Fitting an antibody to the helices of Cro

A helical surface that mixes oily side chains with charged ones poses a chemical problem: a binder must shield the first kind from water without leaving the second buried and unpaired. Here that surface belongs to Cro, a DNA-binding transcriptional regulator from Burkholderiaceae, and the binder is an antibody Fv. All structures and binding effects are model predictions, so experiments could disagree.

The target: MGDMDTNDPTPHPDWQMIERLGGASEVARLLGYPEKGGAQRVHNWKFRGIPADVKVKHPELFLSDLIDRAKSSDDTQPPVGDVAGEGE

The starting antibody: VH: EVQLVQSGAEVKKPGESLKISCRGSGYSLTSALIGWVRQMPGKGLEWMGIILPALSFIRYSPSFQGQVTISADKSINTAYLQWSSLKASDTAMYYCARDGVDKPYSGAAFEYWGQGTLVTVSS VL: DIQMTQSPSSLSASVGDRVTITCRASQSVSNYLNWYQQKPGKTPKLLIYAVSNLQSGVPSRFSGSGSGTDFTLTISSLQPEDFATYYCQQLGIYAIISFGQGTKVEIK

Backbone model:
Amino acid sequence: MGDMDTNDPTPHPDWQMIERLGGASEVARLLGYPEKGGAQRVHNWKFRGIPADVKVKHPELFLSDLIDRAKSSDDTQPPVGDVAGEGE
Amino acid sequence: EVQLVQSGAEVKKPGESLKISCRGSGYSLTSALIGWVRQMPGKGLEWMGIILPALSFIRYSPSFQGQVTISADKSINTAYLQWSSLKASDTAMYYCARDGVDKPYSGAAFEYWGQGTLVTVSS
Amino acid sequence: DIQMTQSPSSLSASVGDRVTITCRASQSVSNYLNWYQQKPGKTPKLLIYAVSNLQSGVPSRFSGSGSGTDFTLTISSLQPEDFATYYCQQLGIYAIISFGQGTKVEIK
């Protein structure tokens, strides 16, 4: 995979979310970034990934990723407040 | 085992308030996406809204924005759906539902469903 | 807003028939398209998530396919217990969810 693309590294997996949302310019608009420079700011994430703080501040744009990351944090633990025994 | 247990059936008059609940077990609200779904008698499923309590994020369907309030209390692992003033047209079955525990890339696929709360609003 | 239109609204079929239900989105959705079964008097049950992934415990005669705006649920050999209403559901941008209007499958 990498050896065929020596001049053009593979984008971060997050980049698929940017493309689904309409590309760097559209995401910059959705995030409220300035028209000048906003698209470049989003484009800078292509190989680095979307900053975690951007994702959590905009759940309406990144909900599927936020849900998936929550599941990988091991939800097999009992709920806070121990409601597993409620009325059972 | 993940379970969602909803509060019992309600018979109300127009203009009254109501708050129904969805209590979870076998999971924490800190990892859950909870949705509310209406089903009017003989009709299909209608999405009302979602809550992601970990981020204090709530999104309403445009059809239900301003008509209901969705909330959660993490200390008792419970989500709520609330009306300030019921109408006869609110007569329906109301479901809460949770996304899957171990489903990567599921995109708000509701794997777990409460048993439903029947709300009847009549004069 | 993304509207989901299912076809047909209802159908009658015999045990053993191949049944195809379609769901069309008013604009392109990615892989966030799910299918549910609801039997009379029962809660909905997740069948297929993310277009084509079969939920655990769901018989292999159910399958999902599609992309863009057009999605299909297929039952390869209809069984008596498959009498139900089927719903597609999507997650769109801005965290807006919608269900199709449902397809009622009746056994002849």
């Amino acid at each position: 995979m990498g050896d065929m693309d020596t001049n053009d590294p593979t984008p971060h997996p997050d980049w698929q979310m940017i493309e689904r949302l309409g590309g760097a310019s559209e995401v910059a608009r959705l995030l409220g970034y300035p028209e000048k420079g906003g698209a470049q700011r989003v484009h800078n994430w292509k190989f680095r990934g979307i900053p975690a703080d951007v994702k959590v501040k905009h759940p309406e744009l990144f909900l599927s990723d936020l849900i998936d990351r929550a599941k990988s944090s091991d939800d097999t633990q009992p709920p806070v407040g121990d409601v597993a025994g409620e009325g059972e | 085992e993940v379970q969602l247990v909803q509060s019992g059936a309600e018979v109300k008059k127009p203009g009254e308030s109501l708050k129904i609940s969805c209590r979870g077990s076998g999971y924490s609200l800190t990892s859950a996406l909870i949705g509310w779904v209406r089903q009017m008698p003989g009709k299909g499923l209608e999405w009302m809204g979602i809550i992601l309590p970990a981020l204090s994020f709530i999104r309403y369907s445009p059809s239900f924005q301003g008509q209901v309030t969705i909330s959660a209390d993490k200390s008792i692992n419970t989500a709520y759906l609330q009306w300030s003033s019921l109408k006869a047209s609110d007569t329906a079955m109301y479901y809460c539902a949770r996304d899957g525990v171990d489903k990567p890339y599921s995109g708000a696929a509701f794997e777990y469903w409460g048993q439903g709360t029947l709300v009847t609003v009549s004069s | 807003d993304i509207q989901m239109t299912q076809s047909p609204s209802s159908l009658s079929a015999s045990v053993g028939d191949r049944v195809t239900i379609t769901c069309r989105a008013s604009q392109s959705v990615s892989n966030y398209l799910n299918w549910y079964q609801q039997k009379p008097g029962k809660t909905p049950k997740l069948l297929i998530y993310a277009v084509s992934n079969l939920q655990s415990g769901v018989p292999s005669r159910f399958s999902g396919s599609g992309s863009g705006t057009d999605f299909t649920l297929t039952i390869s050999s209809l069984q008596p217990e498959d009498f139900a209403t089927y719903y597609c559901q999507q997650l769109g941008i801005y965290a807006i969810i919608s269900f199709g209007q449902g397809t009622k499958v009746e056994i002849k």

Numbering runs sequentially along each chain, without an antibody numbering scheme. Each mutant is built from, and compared with, the best design so far.

The first mutant pairs heavy-chain p.Arg59His with light-chain p.Ser30Phe. The arginine has no steady target contact, and the serine grazes target Arg20. The pair is predicted to be deleterious and is dropped. No reliable pose emerges, and such sparse contacts do not explain why.

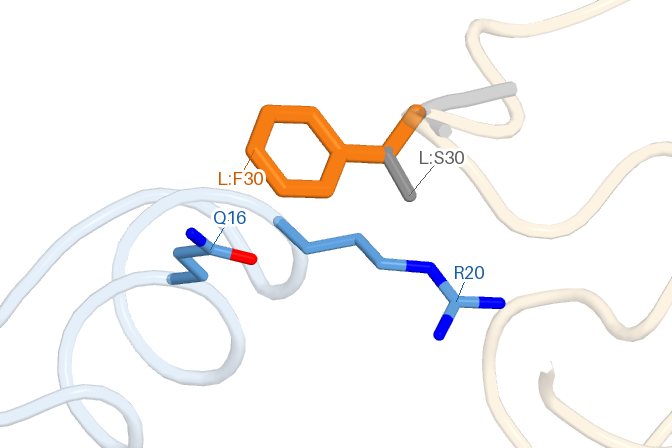
Light-chain p.Ser30Phe is shown with the old side chain gray, the new one orange, and target Gln16 and Arg20 blue. Dashes in these pictures mark polar contacts in a single prediction; the text follows the consensus of the predictions, so the two can differ.

Next, heavy-chain p.Phe57His and p.Arg59Asn change that same arginine and a CDR-H2 ring resting on target Pro59, Glu60 and Leu63. The predicted effect is strongly deleterious. The antibody cannot be placed confidently, perhaps because polar histidine covers proline and leucine poorly.

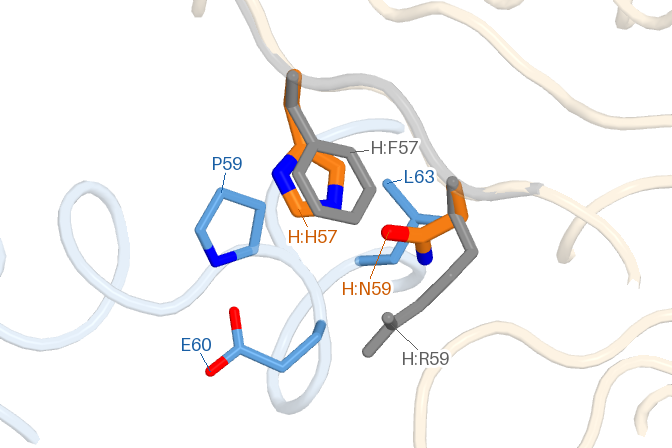
Heavy-chain p.Phe57His and p.Arg59Asn are overlaid on the earlier pose beside target Pro59, Glu60 and Leu63.

Heavy-chain p.Gly26Phe and p.Leu55Phe come with light-chain p.Ser30Trp and p.Ala95Phe. The leucine packs against target Pro59 and Leu66, while the alanine shares a backbone hydrogen bond with target Glu60. This mutant is predicted to be strongly deleterious. Its contacts are uncertain, but so many new rings may crowd the interface.

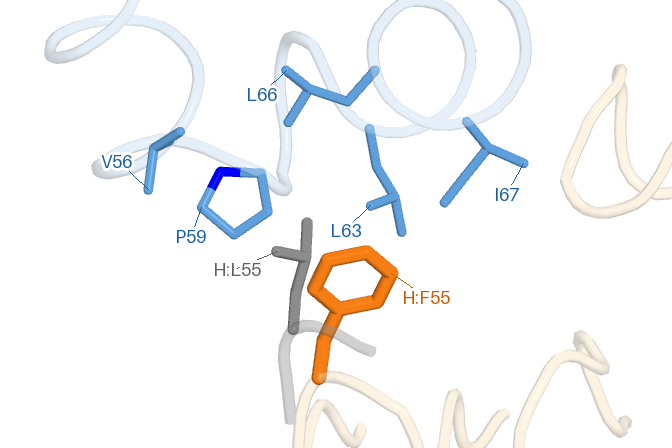
Heavy-chain p.Leu55Phe appears with target Pro59, Leu63 and Leu66.

Heavy-chain p.Leu55Asn and p.Phe57Leu alter both side chains covering target Pro59. Prediction makes them severely deleterious, with no dependable pose. An amide and a smaller side chain probably offer less nonpolar cover.

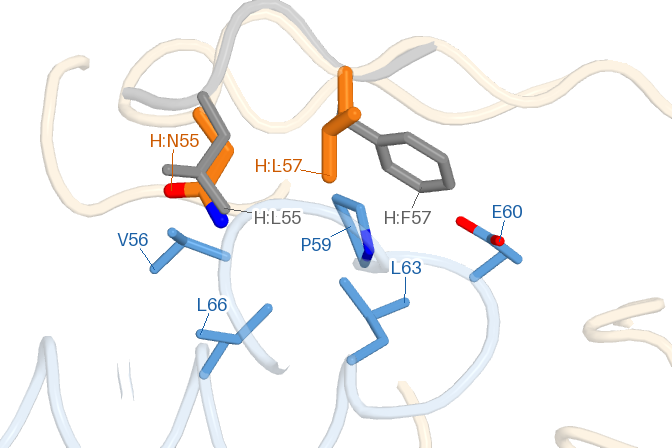
Heavy-chain p.Leu55Asn and p.Phe57Leu are overlaid on the earlier pose near target Pro59, Leu63 and Leu66.

Heavy-chain p.Ile50Val and p.Phe57Ala trim an isoleucine that brushes target Leu63 and the ring that lies against it. They are predicted to be strongly deleterious, and the pose is unresolved. Histidine, leucine and alanine have all fared badly at heavy-chain position 57, suggesting that phenylalanine matters, though none is tested alone.

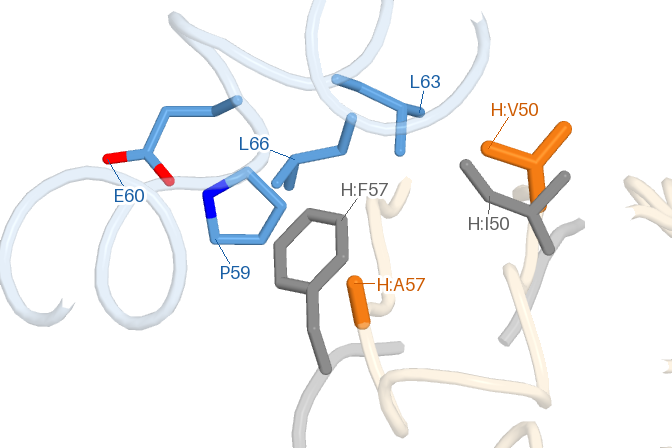
Heavy-chain p.Ile50Val and p.Phe57Ala are drawn with target Pro59, Glu60 and Leu63.

Another mutant combines heavy-chain p.Tyr27Leu, p.Pro104Ile, p.Tyr105Asp and p.Ser106Pro. In CDR-H3, the Tyr105 backbone hydrogen-bonds to target Asp68, and its neighbors skim target Asp68 and Lys71. The computed result is strongly deleterious, so the starting design stays. There is no trustworthy pose, but aspartate might repel target Asp68, and moving the proline could distort the loop.

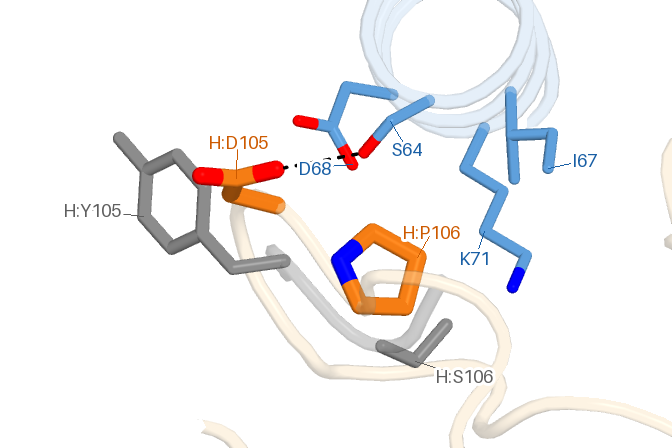
Heavy-chain p.Tyr105Asp and p.Ser106Pro appear beside target Asp68 and Lys71.

Heavy-chain p.Ala108Gly and light-chain p.Ile97Phe change CDR-H3 and CDR-L3 residues without steady target contacts. Together they are predicted to be beneficial, and both carry forward. The new ring reaches target Leu63, plausibly burying more oily surface, while the glycine grazes target Ile67. As the pose shifts, light-chain Leu91, Ile93 and Tyr94 gain packing against target Ser64, Arg20 and Leu21, respectively. Backbone hydrogen bonds from heavy-chain Gly100 to target Lys71 and light-chain Tyr94 to target Glu60 disappear.

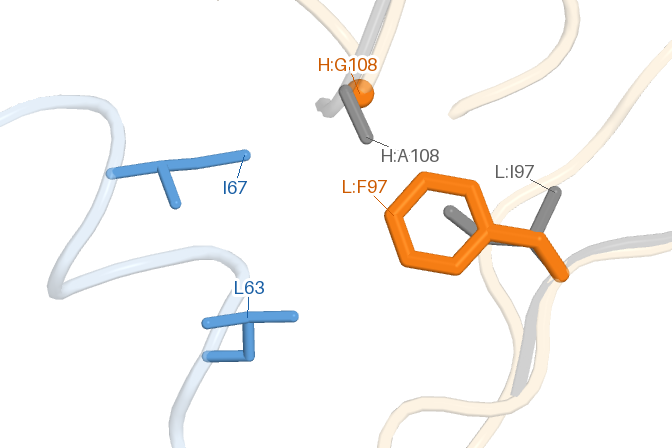
Light-chain p.Ile97Phe and heavy-chain p.Ala108Gly are shown in the new pose with target Leu63 and Ile67.

Heavy-chain p.Gly100Tyr and p.Gly107Ala accompany light-chain p.Tyr94Lys and p.Ala95Ile. The glycines make only faint contact, the tyrosine lies against target Leu21, Leu30 and Leu61, and the alanine meets target Glu60 and Leu63. The set is predicted to be strongly deleterious. No clear pose results, but a charged lysine seems ill suited to a leucine patch.

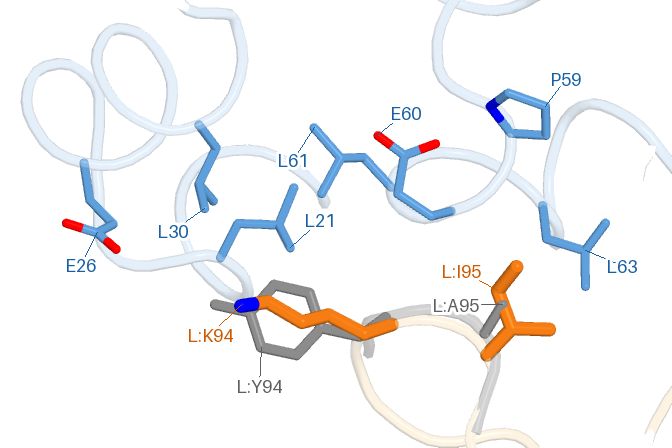
Light-chain p.Tyr94Lys and p.Ala95Ile are overlaid on the earlier pose with target Leu30, Glu60 and Leu61.

In CDR-H2, heavy-chain p.Leu52Phe and p.Ala54Leu replace a leucine that just reaches target Leu63 and an alanine with no steady partner. The predicted effect is beneficial, making this the best design so far. In a shifted pose, the phenylalanine packs against target Leu66, Ile67 and Ala70, while the new leucine only brushes that alanine. Target Lys71 trades a hydrogen bond with heavy-chain Ser106 for one with the heavy-chain Ser31 backbone, and nears the like charge of heavy-chain Arg98. Broader nonpolar contact may outweigh that repulsion.

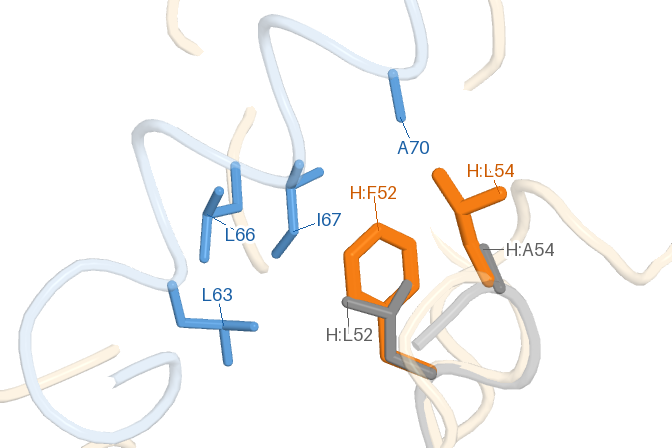
Heavy-chain p.Leu52Phe and p.Ala54Leu are shown in the new pose with target Leu66, Ile67 and Ala70.

Heavy-chain p.Ser31Glu and p.Phe52Ile revisit those contacts, alongside light-chain p.Ser30Tyr and p.Tyr94His. The light-chain serine now rests on target Arg20, and the tyrosine covers target Leu30 and Leu61, its backbone again bonded to target Glu60. Modelling finds the mutant strongly deleterious and gives no firm pose. Poorer coverage of both oily patches is a possible cause.

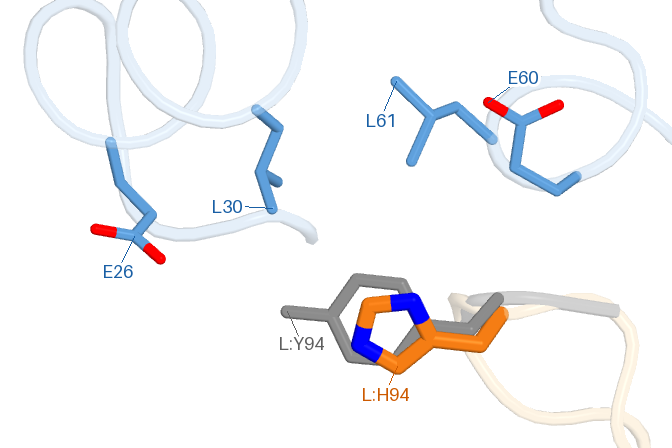
Light-chain p.Tyr94His is overlaid on the earlier pose near target Leu30, Glu60 and Leu61.

Heavy-chain p.Asp99Asn, p.Pro104Ser and p.Tyr105Phe join light-chain p.Tyr94Phe at the leucine patch. The aspartate forms a salt bridge with target Lys71, the proline has no steady contact, and the heavy-chain tyrosine grazes target Asp68. These replacements are predicted to be beneficial, and all are kept. The salt bridge goes and the new heavy-chain residues touch only lightly, while light-chain Phe94 preserves the tyrosine's contacts, so the hydroxyl looks dispensable.

The pose also moves: heavy-chain Leu33 and Leu55 gain packing on target Leu63 and Val56, respectively, and the heavy-chain Ser106 backbone bonds to target Asp68. Target Lys71 parts from heavy-chain Ser31 and Arg98, and light-chain Ser30 loses its packing. New contacts and reduced repulsion may explain the gain, but no single replacement can be credited.

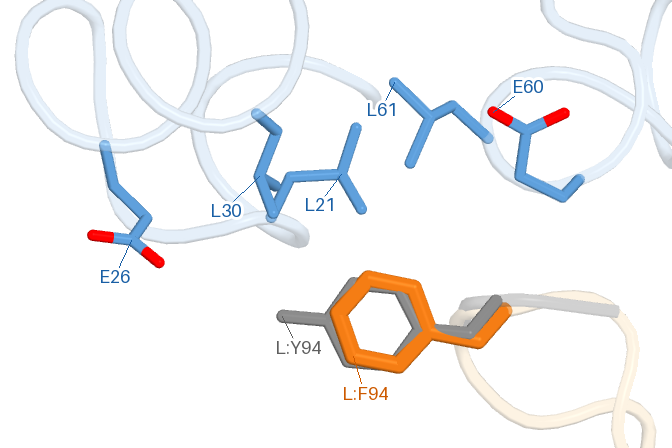
Light-chain p.Tyr94Phe appears with target Leu30, Glu60 and Leu61.

Heavy-chain p.Leu33Gly and p.Leu55Ile change one leucine lying on target Leu63 and Ile67 and another on target Val56 and Leu66. The prediction is strongly deleterious. Placement is uncertain, though glycine could leave a cavity and isoleucine's branching may fit poorly.

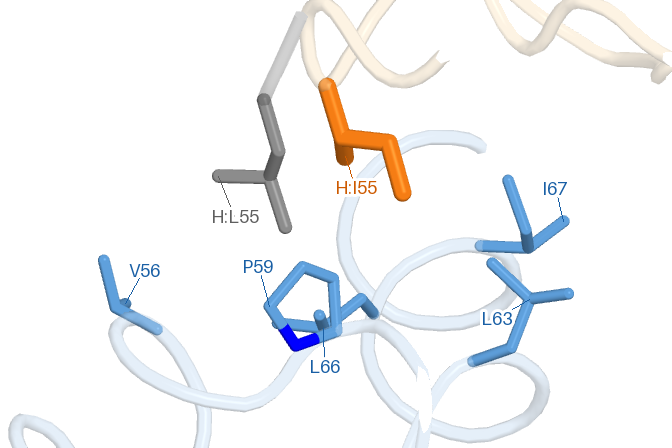
Heavy-chain p.Leu55Ile is drawn with target Val56, Pro59 and Leu66.

Heavy-chain p.Phe52Tyr and p.Gly108Pro arrive with light-chain p.Leu91Val and p.Ala95Leu. The phenylalanine spans target Leu63, Leu66, Ile67 and Ala70, with the glycine skimming target Ile67. The leucine meets target Arg20 and Ser64, and the alanine target Glu60 and Leu63. This combination is predicted to be severely deleterious. Without a reliable pose, a buried hydroxyl, a strained loop and crowding all remain possible reasons.

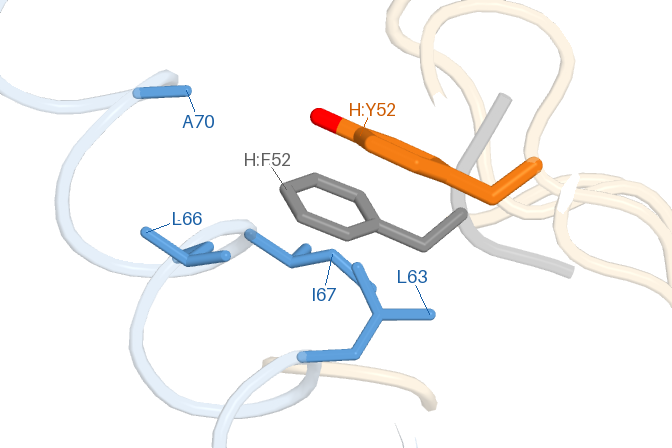
Heavy-chain p.Phe52Tyr appears with target Leu63, Leu66, Ile67 and Ala70.

Heavy-chain p.Leu33Phe and p.Leu55Tyr enlarge the leucines on target Leu63 and Leu66, while light-chain p.Tyr32Gln and p.Leu91Lys replace residues contacting target Arg20 and Ser64. A strongly deleterious effect is predicted, with no settled pose. The rings may not fit, and lysine might repel target Arg20.

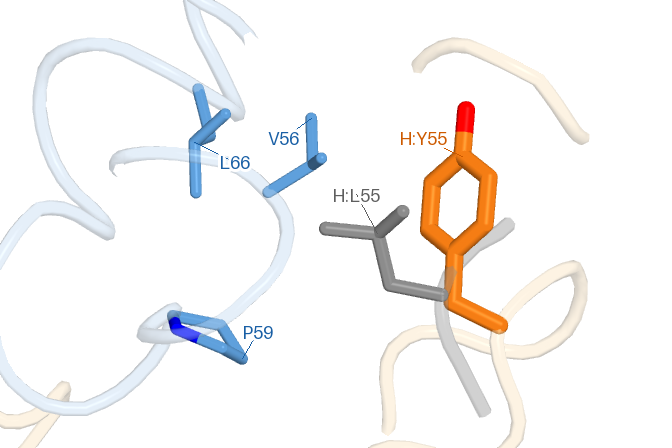
Heavy-chain p.Leu55Tyr is overlaid on the earlier pose beside target Val56, Pro59 and Leu66.

Heavy-chain p.Ser106Arg and light-chain p.Gly92Met replace a serine that hydrogen-bonds to target Asp68 through backbone and side chain, and a glycine grazing target Arg20. The pair is predicted to be strongly deleterious. Neither new residue finds a steady partner. The pose shifts, letting heavy-chain Phe105 engage target Ser64 and Asp68, but heavy-chain Leu55 and light-chain Leu91 and Ile93 lose packing contacts. A compact hydroxyl may suit target Asp68 better than a long, oppositely charged side chain.

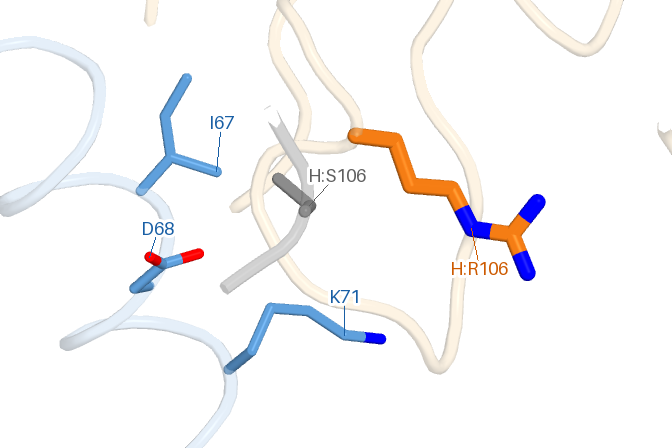
Heavy-chain p.Ser106Arg is shown with target Ile67, Asp68 and Lys71.

The best design overall carries heavy-chain p.Leu52Phe, p.Ala54Leu, p.Asp99Asn, p.Pro104Ser, p.Tyr105Phe and p.Ala108Gly, plus light-chain p.Tyr94Phe and p.Ile97Phe. It is predicted to be far better than the start, with a confidently modelled interface.

Its sequence: VH: EVQLVQSGAEVKKPGESLKISCRGSGYSLTSALIGWVRQMPGKGLEWMGIIFPLLSFIRYSPSFQGQVTISADKSINTAYLQWSSLKASDTAMYYCARNGVDKSFSGGAFEYWGQGTLVTVSS VL: DIQMTQSPSSLSASVGDRVTITCRASQSVSNYLNWYQQKPGKTPKLLIYAVSNLQSGVPSRFSGSGSGTDFTLTISSLQPEDFATYYCQQLGIFAIFSFGQGTKVEIK

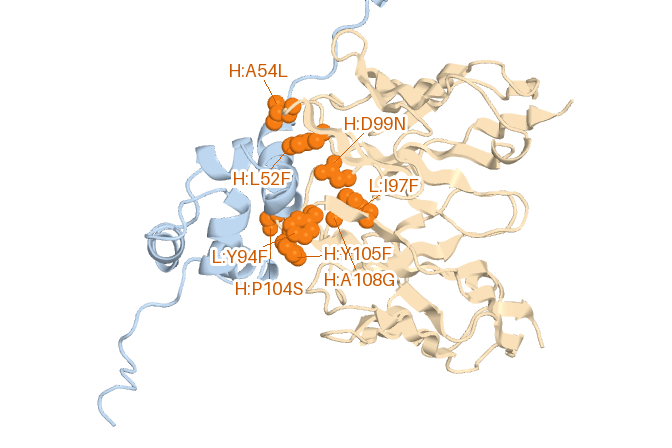
The final complex shows the target in pale blue, the antibody in pale orange, and changed side chains as orange spheres.

The predictions favor closely fitted nonpolar cover around target Pro59, Leu63, Leu66 and Ile67, supplied by phenylalanines at heavy-chain 52 and 57 and light-chain 97, and leucines at heavy-chain 33 and 55. Target Leu30 and Leu61 suit phenylalanine or tyrosine at light-chain 94. Uncharged hydrogen-bonding groups complete the fit: heavy-chain Ser106 at target Asp68, light-chain Tyr32 at target Ser64, and the backbones of light-chain Phe94 and Ala95 at target Glu60. The salt bridge to target Lys71 appears optional. Because replacements come in groups, the cautions are tentative, but the predictions argue against shrinking the nonpolar anchors, making them polar, reshaping those leucines, or adding bulk at light-chain 30 and 95.